Reading a minibinder interface on the anti-sigma F factor antagonist

The surface covered by this binder belongs to the anti-sigma F factor antagonist from Clostridia. It is mostly helical, with leucines and isoleucines set among small, polar and charged residues. All structures and effects described here are a model's predictions, and none has been measured.

Target: MLINIDTMQGAVVVRPAGEIDLGVSERLRTSIDTALEQYETGHLIINLKSVSYIDSSGLGVLLGRYKRLAASGGRVSLVAPMPQVKKILELSGLLRIMGEYRSEEEAVAGAV

Starting binder, 75 residues: SGLTGDELVQLWNRAARPASIKRLKELIEEGKAEVKRTGTKRAKGQLARMKEALKMLEEHDNPEVHLYYIARALQ

A model of the two together, with the target as the first chain:
Amino acid sequence: MLINIDTMQGAVVVRPAGEIDLGVSERLRTSIDTALEQYETGHLIINLKSVSYIDSSGLGVLLGRYKRLAASGGRVSLVAPMPQVKKILELSGLLRIMGEYRSEEEAVAGAV
Amino acid sequence: SGLTGDELVQLWNRAARPASIKRLKELIEEGKAEVKRTGTKRAKGQLARMKEALKMLEEHDNPEVHLYYIARALQ
């Protein structure tokens, strides 16, 4: 699984690609945490456009990062989930607490 | 001025949990129709997992429990 990390106007942007399952969830978690410590941001953007599958371990990573960001008044935004991933996110309730956007640019604008 | 763990659970149970329960009930009705139409082991298994997820969402207020059973239901 490839994970690309960048910054955009004060947000940390994380771009995982492939399947998010038990085998990679810890690596995704630590990659996000390292970036959050390095950039001290209040806004985490996770671009899901290249994520084909997510299981409960991956959903747990998303929830845990939300808990971390929300503890200091921050937020998590999700970008462009594929239909099958969006269905899981919607049913799990994560879309009730995280913003969903069509692009990283919209996610940044929505945070203001 | 952040969100505590208890406050996250309260937010979850106020916002996410009711929406998930409502959607699961809809999916269970769709699953019953699918089982009636096809009768496959796959359709029956998925319906059973959705019913289990609904039970867990109704009986527990722990978001991690909810996420586990919901993901299993959609596999």
């Amino acid at each position: 699984m490839l994970i690309n990390i960048d910054t955009m106007q004060g947000a940390v942007v994380v771009r995982p690609a492939g399947e998010i399952d038990l085998g990679v969830s810890e690596r995704l978690r630590t990659s996000i945490d390292t970036a959050l410590e390095q950039y001290e941001t209040g806004h985490l953007i996770i671009n899901l456009k290249s994520v084909s599958y997510i299981d409960s371990s991956g959903l747990g990573v998303l929830l845990g990062r939300y808990k971390r960001l929300a503890a200091s008044g921050g937020r998590v935004s999700l970008v462009a989930p594929m239909p099958q991933v969006k269905k899981i996110l919607e049913l799990s309730g994560l879309l009730r607490i995280m913003g969903e956007y069509r692009s990283e640019e919209e996610a940044v604008a929505g945070a203001v | 001025s952040g969100l505590t763990g208890d406050e996250l659970v309260q937010l979850w149970n106020r916002a996410a949990r009711p929406a998930s329960i409502k959607r699961l009930k809809e999916l269970i009705e769709e699953g019953k129709a699918e089982v009636k139409r096809t009768g496959t082991k796959r359709a029956k298994g998925q319906l059973a997992r959705m019913k289990e997820a609904l039970k867990m969402l109704e009986e527990h207020d722990n978001p991690e429990v909810h996420l586990y059973y919901i993901a299993r239901a959609l596999q």

The binder meets the target with its N-terminal loop and its first and third helices. Each mutant is made from, and compared with, the best design so far, called the working design.

Does the R23->M mutant lose affinity for the target?

Result: Yes, a large loss is predicted. R23, in the binder's first helix, packs against target L91, and with methionine there the model finds no convincing way to dock the binder. Arginine offers a greasy stem and a charged tip, so the failure of a nonpolar replacement suggests that the tip matters too.

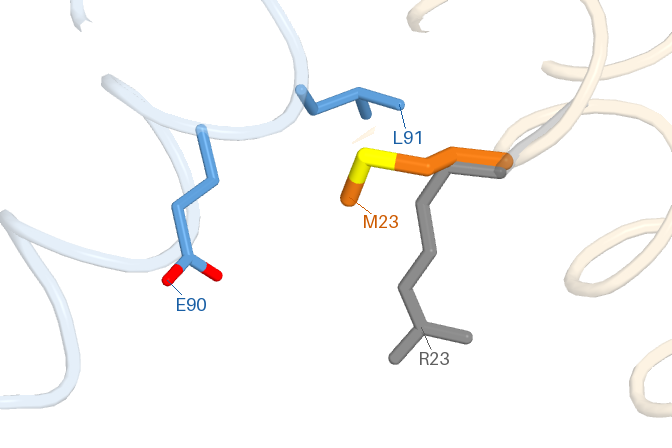
R23->M near target E90 and L91, with the old side chain gray, the new one orange and the target's residues blue. The close-ups each come from a single predicted structure, whose polar contacts are dashed; the discussion ignores those that don't recur across predictions.

Should I expect W12->F to leave binding intact, or change it?

Result: Expect a change for the better. W12, in the first helix, reaches target L63, S92, G93, L94 and I97, while the smaller phenylalanine touches only L63. Binder S20 gains hydrogen bonds to the backbone of target S92 and G93, and binder L11 meets target Y66, though some packing elsewhere is lost. The smaller ring may let the helix settle differently. The edit joins the working design.

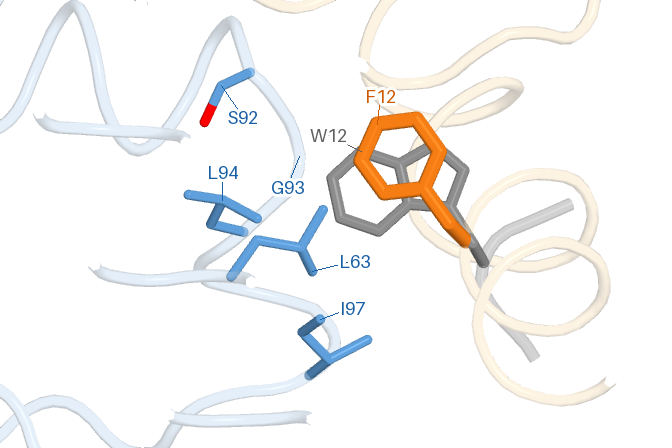
W12->F beside target L63, S92, G93, L94 and I97.

What's the likely effect of N62->D with L74->M?

Result: A gain in binding is predicted, and both edits are kept. Binder position 62, in a loop, has no lasting contact with the target in either form. In the third helix, M74 keeps the leucine's packing on target I88 and L91 but drops K87. Flexible methionine may suit this nonpolar patch, but neither edit can be credited alone.

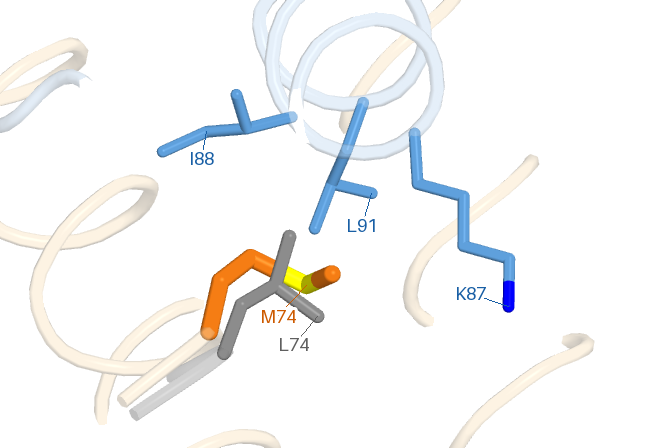
L74->M beside target K87, I88 and L91.

Do A19->P and L67->F together improve recognition of the target?

Result: No, predicted recognition is far worse, with no reliable placement of the binder. A19 rests against target R96, and L67, in the third helix, against target L59 and L63. Proline could disrupt the first helix, or phenylalanine could crowd the leucine's site.

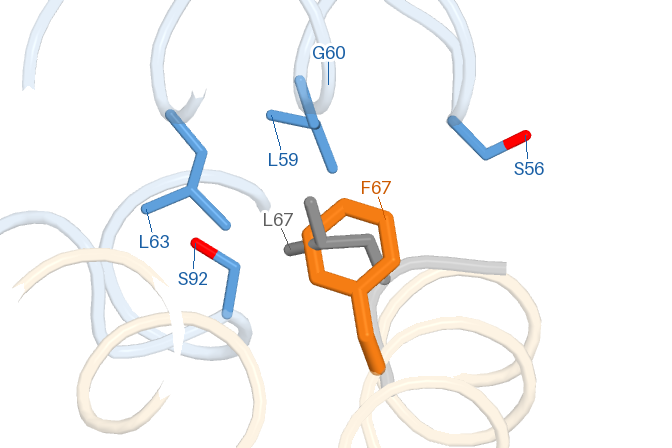
L67->F, laid onto the earlier design's pose, with target S56, L59, G60, L63 and S92.

Does the mutant with L3->M and A16->I lose affinity?

Result: Yes, it is predicted to. In the N-terminal loop, M3 keeps the leucine's packing and backbone hydrogen bond with target A70. In the first helix, I16 adds target I97 to the alanine's contact with target G93. However, binder L11 leaves target Y66, and binder S20 loses its bond to target S92. The extra bulk may shift the helix, though the two edits are not separated.

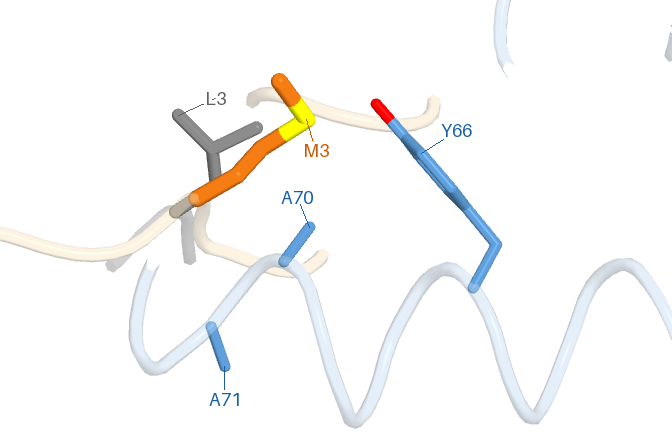
L3->M near target Y66, A70 and A71.

Should I expect L3->E to preserve binding, or alter it?

Result: Expect it to weaken. The leucine packs on target A70 and hydrogen-bonds to it, backbone to backbone, whereas glutamate holds no stable contact. A charged side chain probably prefers water to this small nonpolar surface and takes the loop with it.

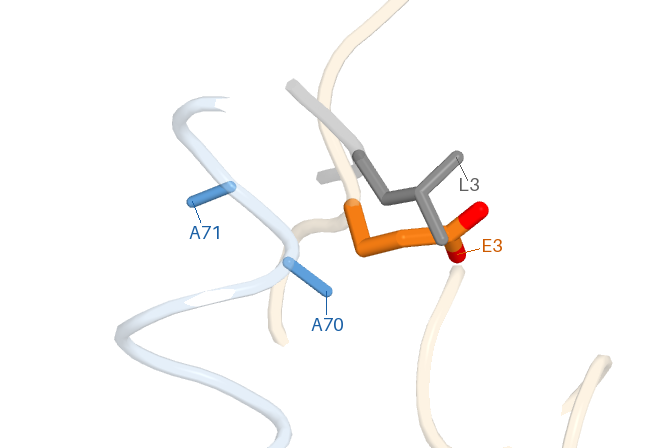
L3->E near target A70 and A71.

What's the likely effect of L11->I?

Result: Binding is predicted to strengthen. Both side chains pack from the first helix onto target Y66, so the visible change lies elsewhere. Binder L3 moves its backbone hydrogen bond from target A70 to K67 and adds packing on target K67 and A71. The branched isoleucine may help seat the loop indirectly. The working design takes up I11.

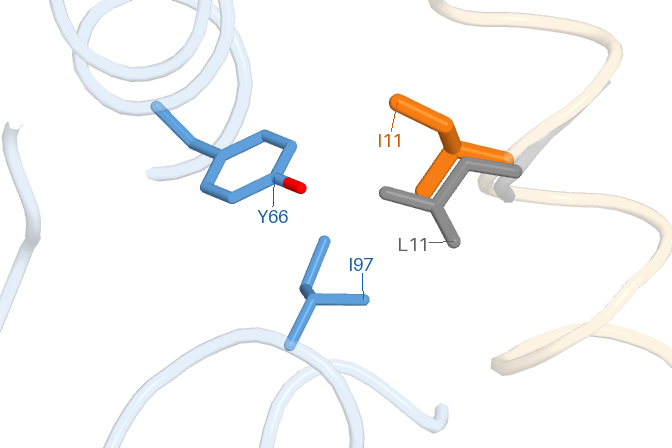
L11->I beside target Y66 and I97.

Does L24->N confer improved recognition of the target?

Result: No, predicted recognition is about the same, and the working design keeps leucine. L24, in the first helix, packs on target L91, while asparagine hydrogen-bonds to that residue's backbone. Binder S20 gives up its bonds to target S92 and G93, and a little packing appears elsewhere. These exchanges seem to cancel.

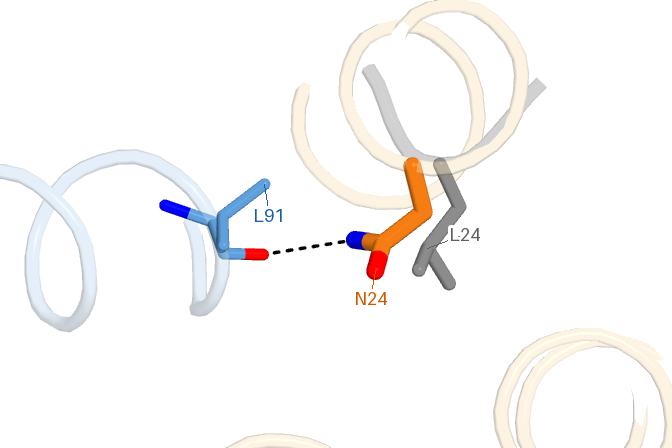
L24->N beside target L91.

Does pairing T4->M with Y68->T cost affinity?

Result: Yes, the predicted cost is large. T4, in the binder's loop, only grazes target K67, and methionine packs on target A71 instead. Position 68, in the third helix, just brushes target S56 in both forms. Binder L3 loses its hold on target K67 and A71, perhaps displaced by its new neighbor, although removing the tyrosine ring may also matter.

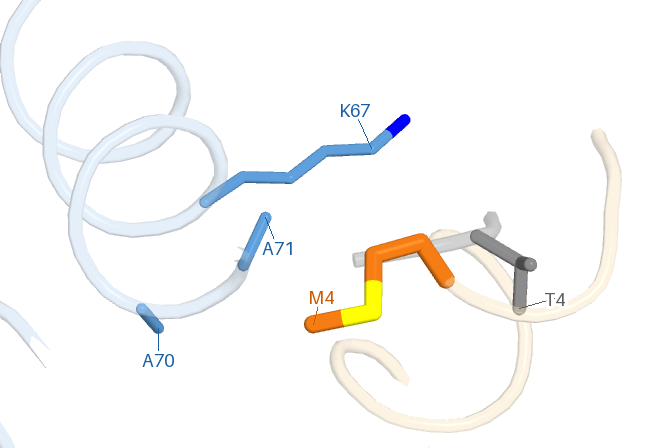
T4->M near target K67, A70 and A71.

Should I expect L8->Y with A71->I to leave binding intact, or change it?

Result: Expect a change for the worse. In the first helix, Y8 touches target L63, Y66 and K67, as leucine does. In the third, I71 adds target L59 to the alanine's contacts with target D55 and S56. Yet binder L3 lets go of target K67 and A71, and its backbone bond returns to target A70. The added packing apparently does not make up for the shifted loop.

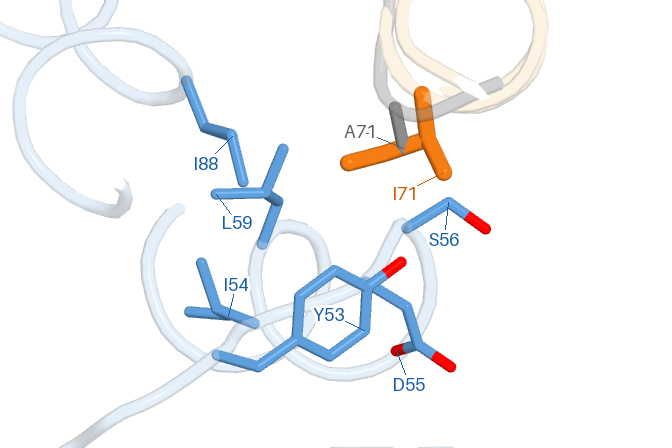
A71->I among target Y53, I54, D55, S56, L59 and I88.

What's the likely effect of F12->W with I70->T?

Result: The model predicts a gain in binding, and both edits go forward. Tryptophan again extends from target L63 to S92, G93, L94 and I97. In the third helix, T70 keeps the isoleucine's packing on target L91 and S92. Binder A15 gains a hydrogen bond from its backbone to target R96, while binder H66 loses one to target S92. Since phenylalanine did better earlier, the preferred ring may depend on its surroundings, or threonine may supply the gain.

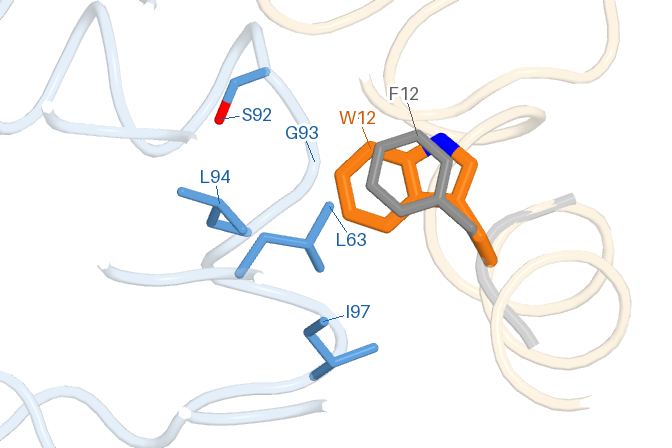
F12->W beside target L63, S92, G93, L94 and I97.

Does L8->Y alone improve recognition of the target?

Result: No, predicted recognition worsens sharply. Tyrosine keeps the leucine's partners, target L63, Y66 and K67, but binder L3 again loses target K67 and A71, and new contacts near target L91 and R96 do not compensate. Both mutants carrying Y8 shift the loop, suggesting that the ring is too bulky to share this site with it.

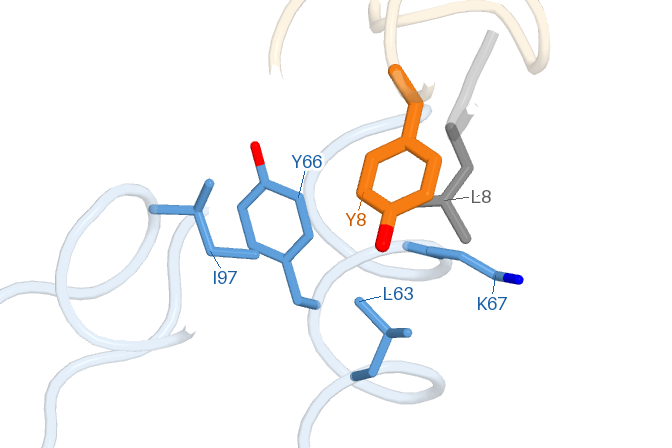
L8->Y among target L63, Y66, K67 and I97.

Does the mutant with I11->A and R14->K lose affinity?

Result: Yes, heavily, according to the model. I11 now lies only lightly against target Y66 and I97, and alanine loses even that. Position 14, also in the first helix, stays clear of the target either way. Binder L3 slips from target K67 and A71. This fits a supporting role for isoleucine, though the lysine could contribute to the loss.

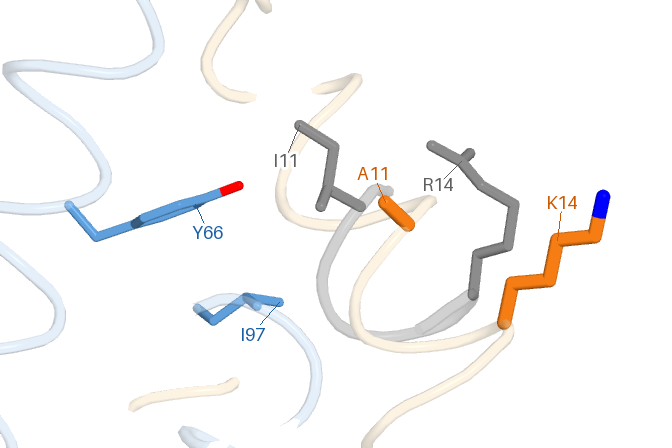
I11->A and R14->K, with target Y66 and I97.

Should I expect L24->F with A73->N to preserve binding, or alter it?

Result: Expect it to become much weaker, as no trustworthy complex emerges. L24 packs on target L91, which A73 skims from the third helix. Since position 24 accepts asparagine, a phenyl ring may simply be too large there. The new N73 could equally disturb its own helix.

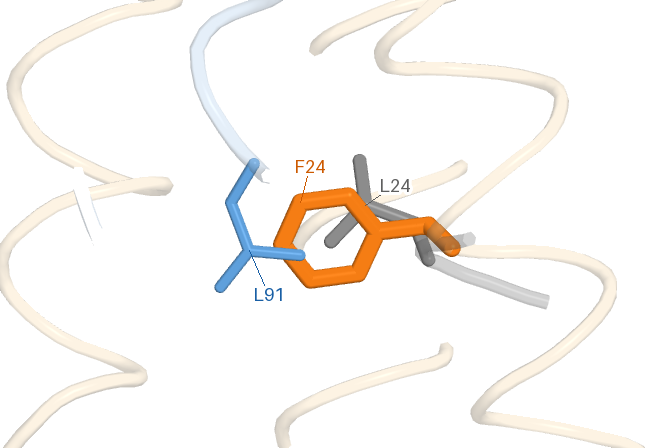
L24->F beside target L91.

What's the likely effect of L8->M with A16->N?

Result: A large loss in binding is predicted. M8 leaves the leucine's site on target L63, Y66 and K67 for target A70, and binder L3 loses target K67 and A70. N16 keeps the alanine's contact with target G93 and adds a hydrogen bond to target R96, while binder D6 forms a salt bridge with target K67. These polar gains seem a poor trade for the original packing, whichever edit is responsible.

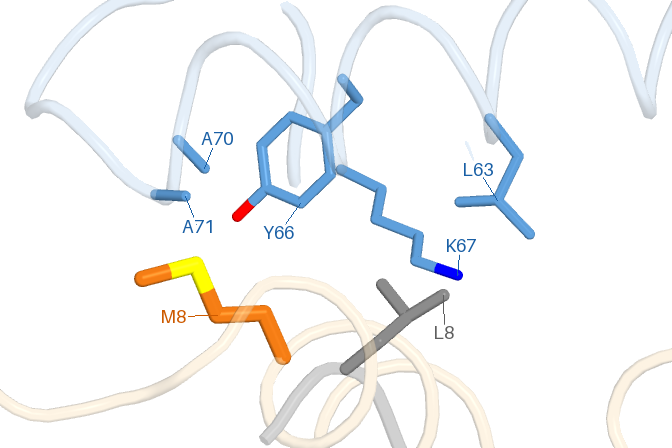
L8->M near target L63, Y66, K67, A70 and A71.

Do L24->M and L67->T together improve recognition of the target?

Result: No, predicted recognition falls steeply, and the binder's position becomes uncertain. L24 packs on target L91, and L67 on target L59, L63 and L94. Short, polar threonine would probably cover those leucines poorly, but the longer methionine may also be at fault.

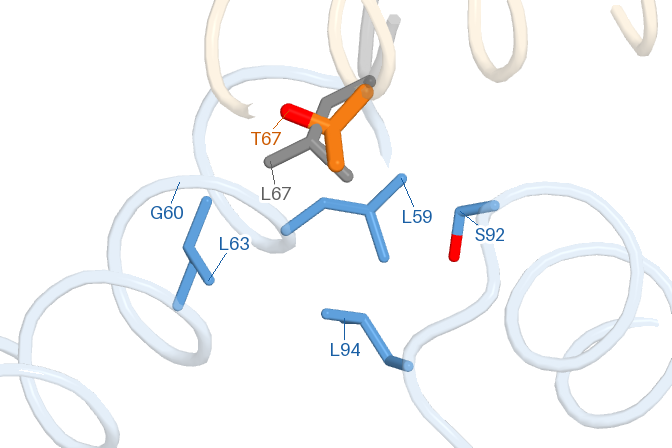
L67->T among target L59, G60, L63, S92 and L94.

The best design overall carries L11->I, N62->D, I70->T and L74->M, with W12 restored. It is predicted to bind far better than the starting design, through a confidently modelled interface.

Final binder: SGLTGDELVQIWNRAARPASIKRLKELIEEGKAEVKRTGTKRAKGQLARMKEALKMLEEHDDPEVHLYYTARAMQ

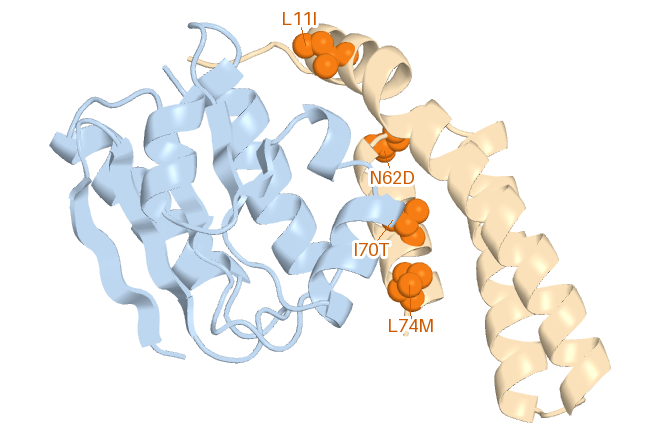
The final complex, with the target pale blue, the binder pale orange and side chains that differ from the start as orange spheres.

For this target, the predictions favor nonpolar side chains of well-matched size. Around target L63, Y66, K67 and A70, they favor leucines at binder positions 3 and 8 and isoleucine at 11. An aromatic ring at binder position 12 and leucine at 67 cover target L63 and its neighbors. Target L91 is surrounded by binder R23, L24, L27, T70 and M74, with asparagine tolerated at 24. Binder S20 hydrogen-bonds to the target backbone from L91 to G93, and small alanines at binder positions 16 and 19 lie against target G93 and R96.

The predictions argue against glutamate at binder position 3, tyrosine at 8 and methionine at 23. On the weaker evidence of paired edits, they also discourage enlarging 16 or 24, putting proline at 19 and replacing L67. Added contacts alone are a poor guide, since every mutant that pulls binder L3 away from target K67 is predicted to bind less well.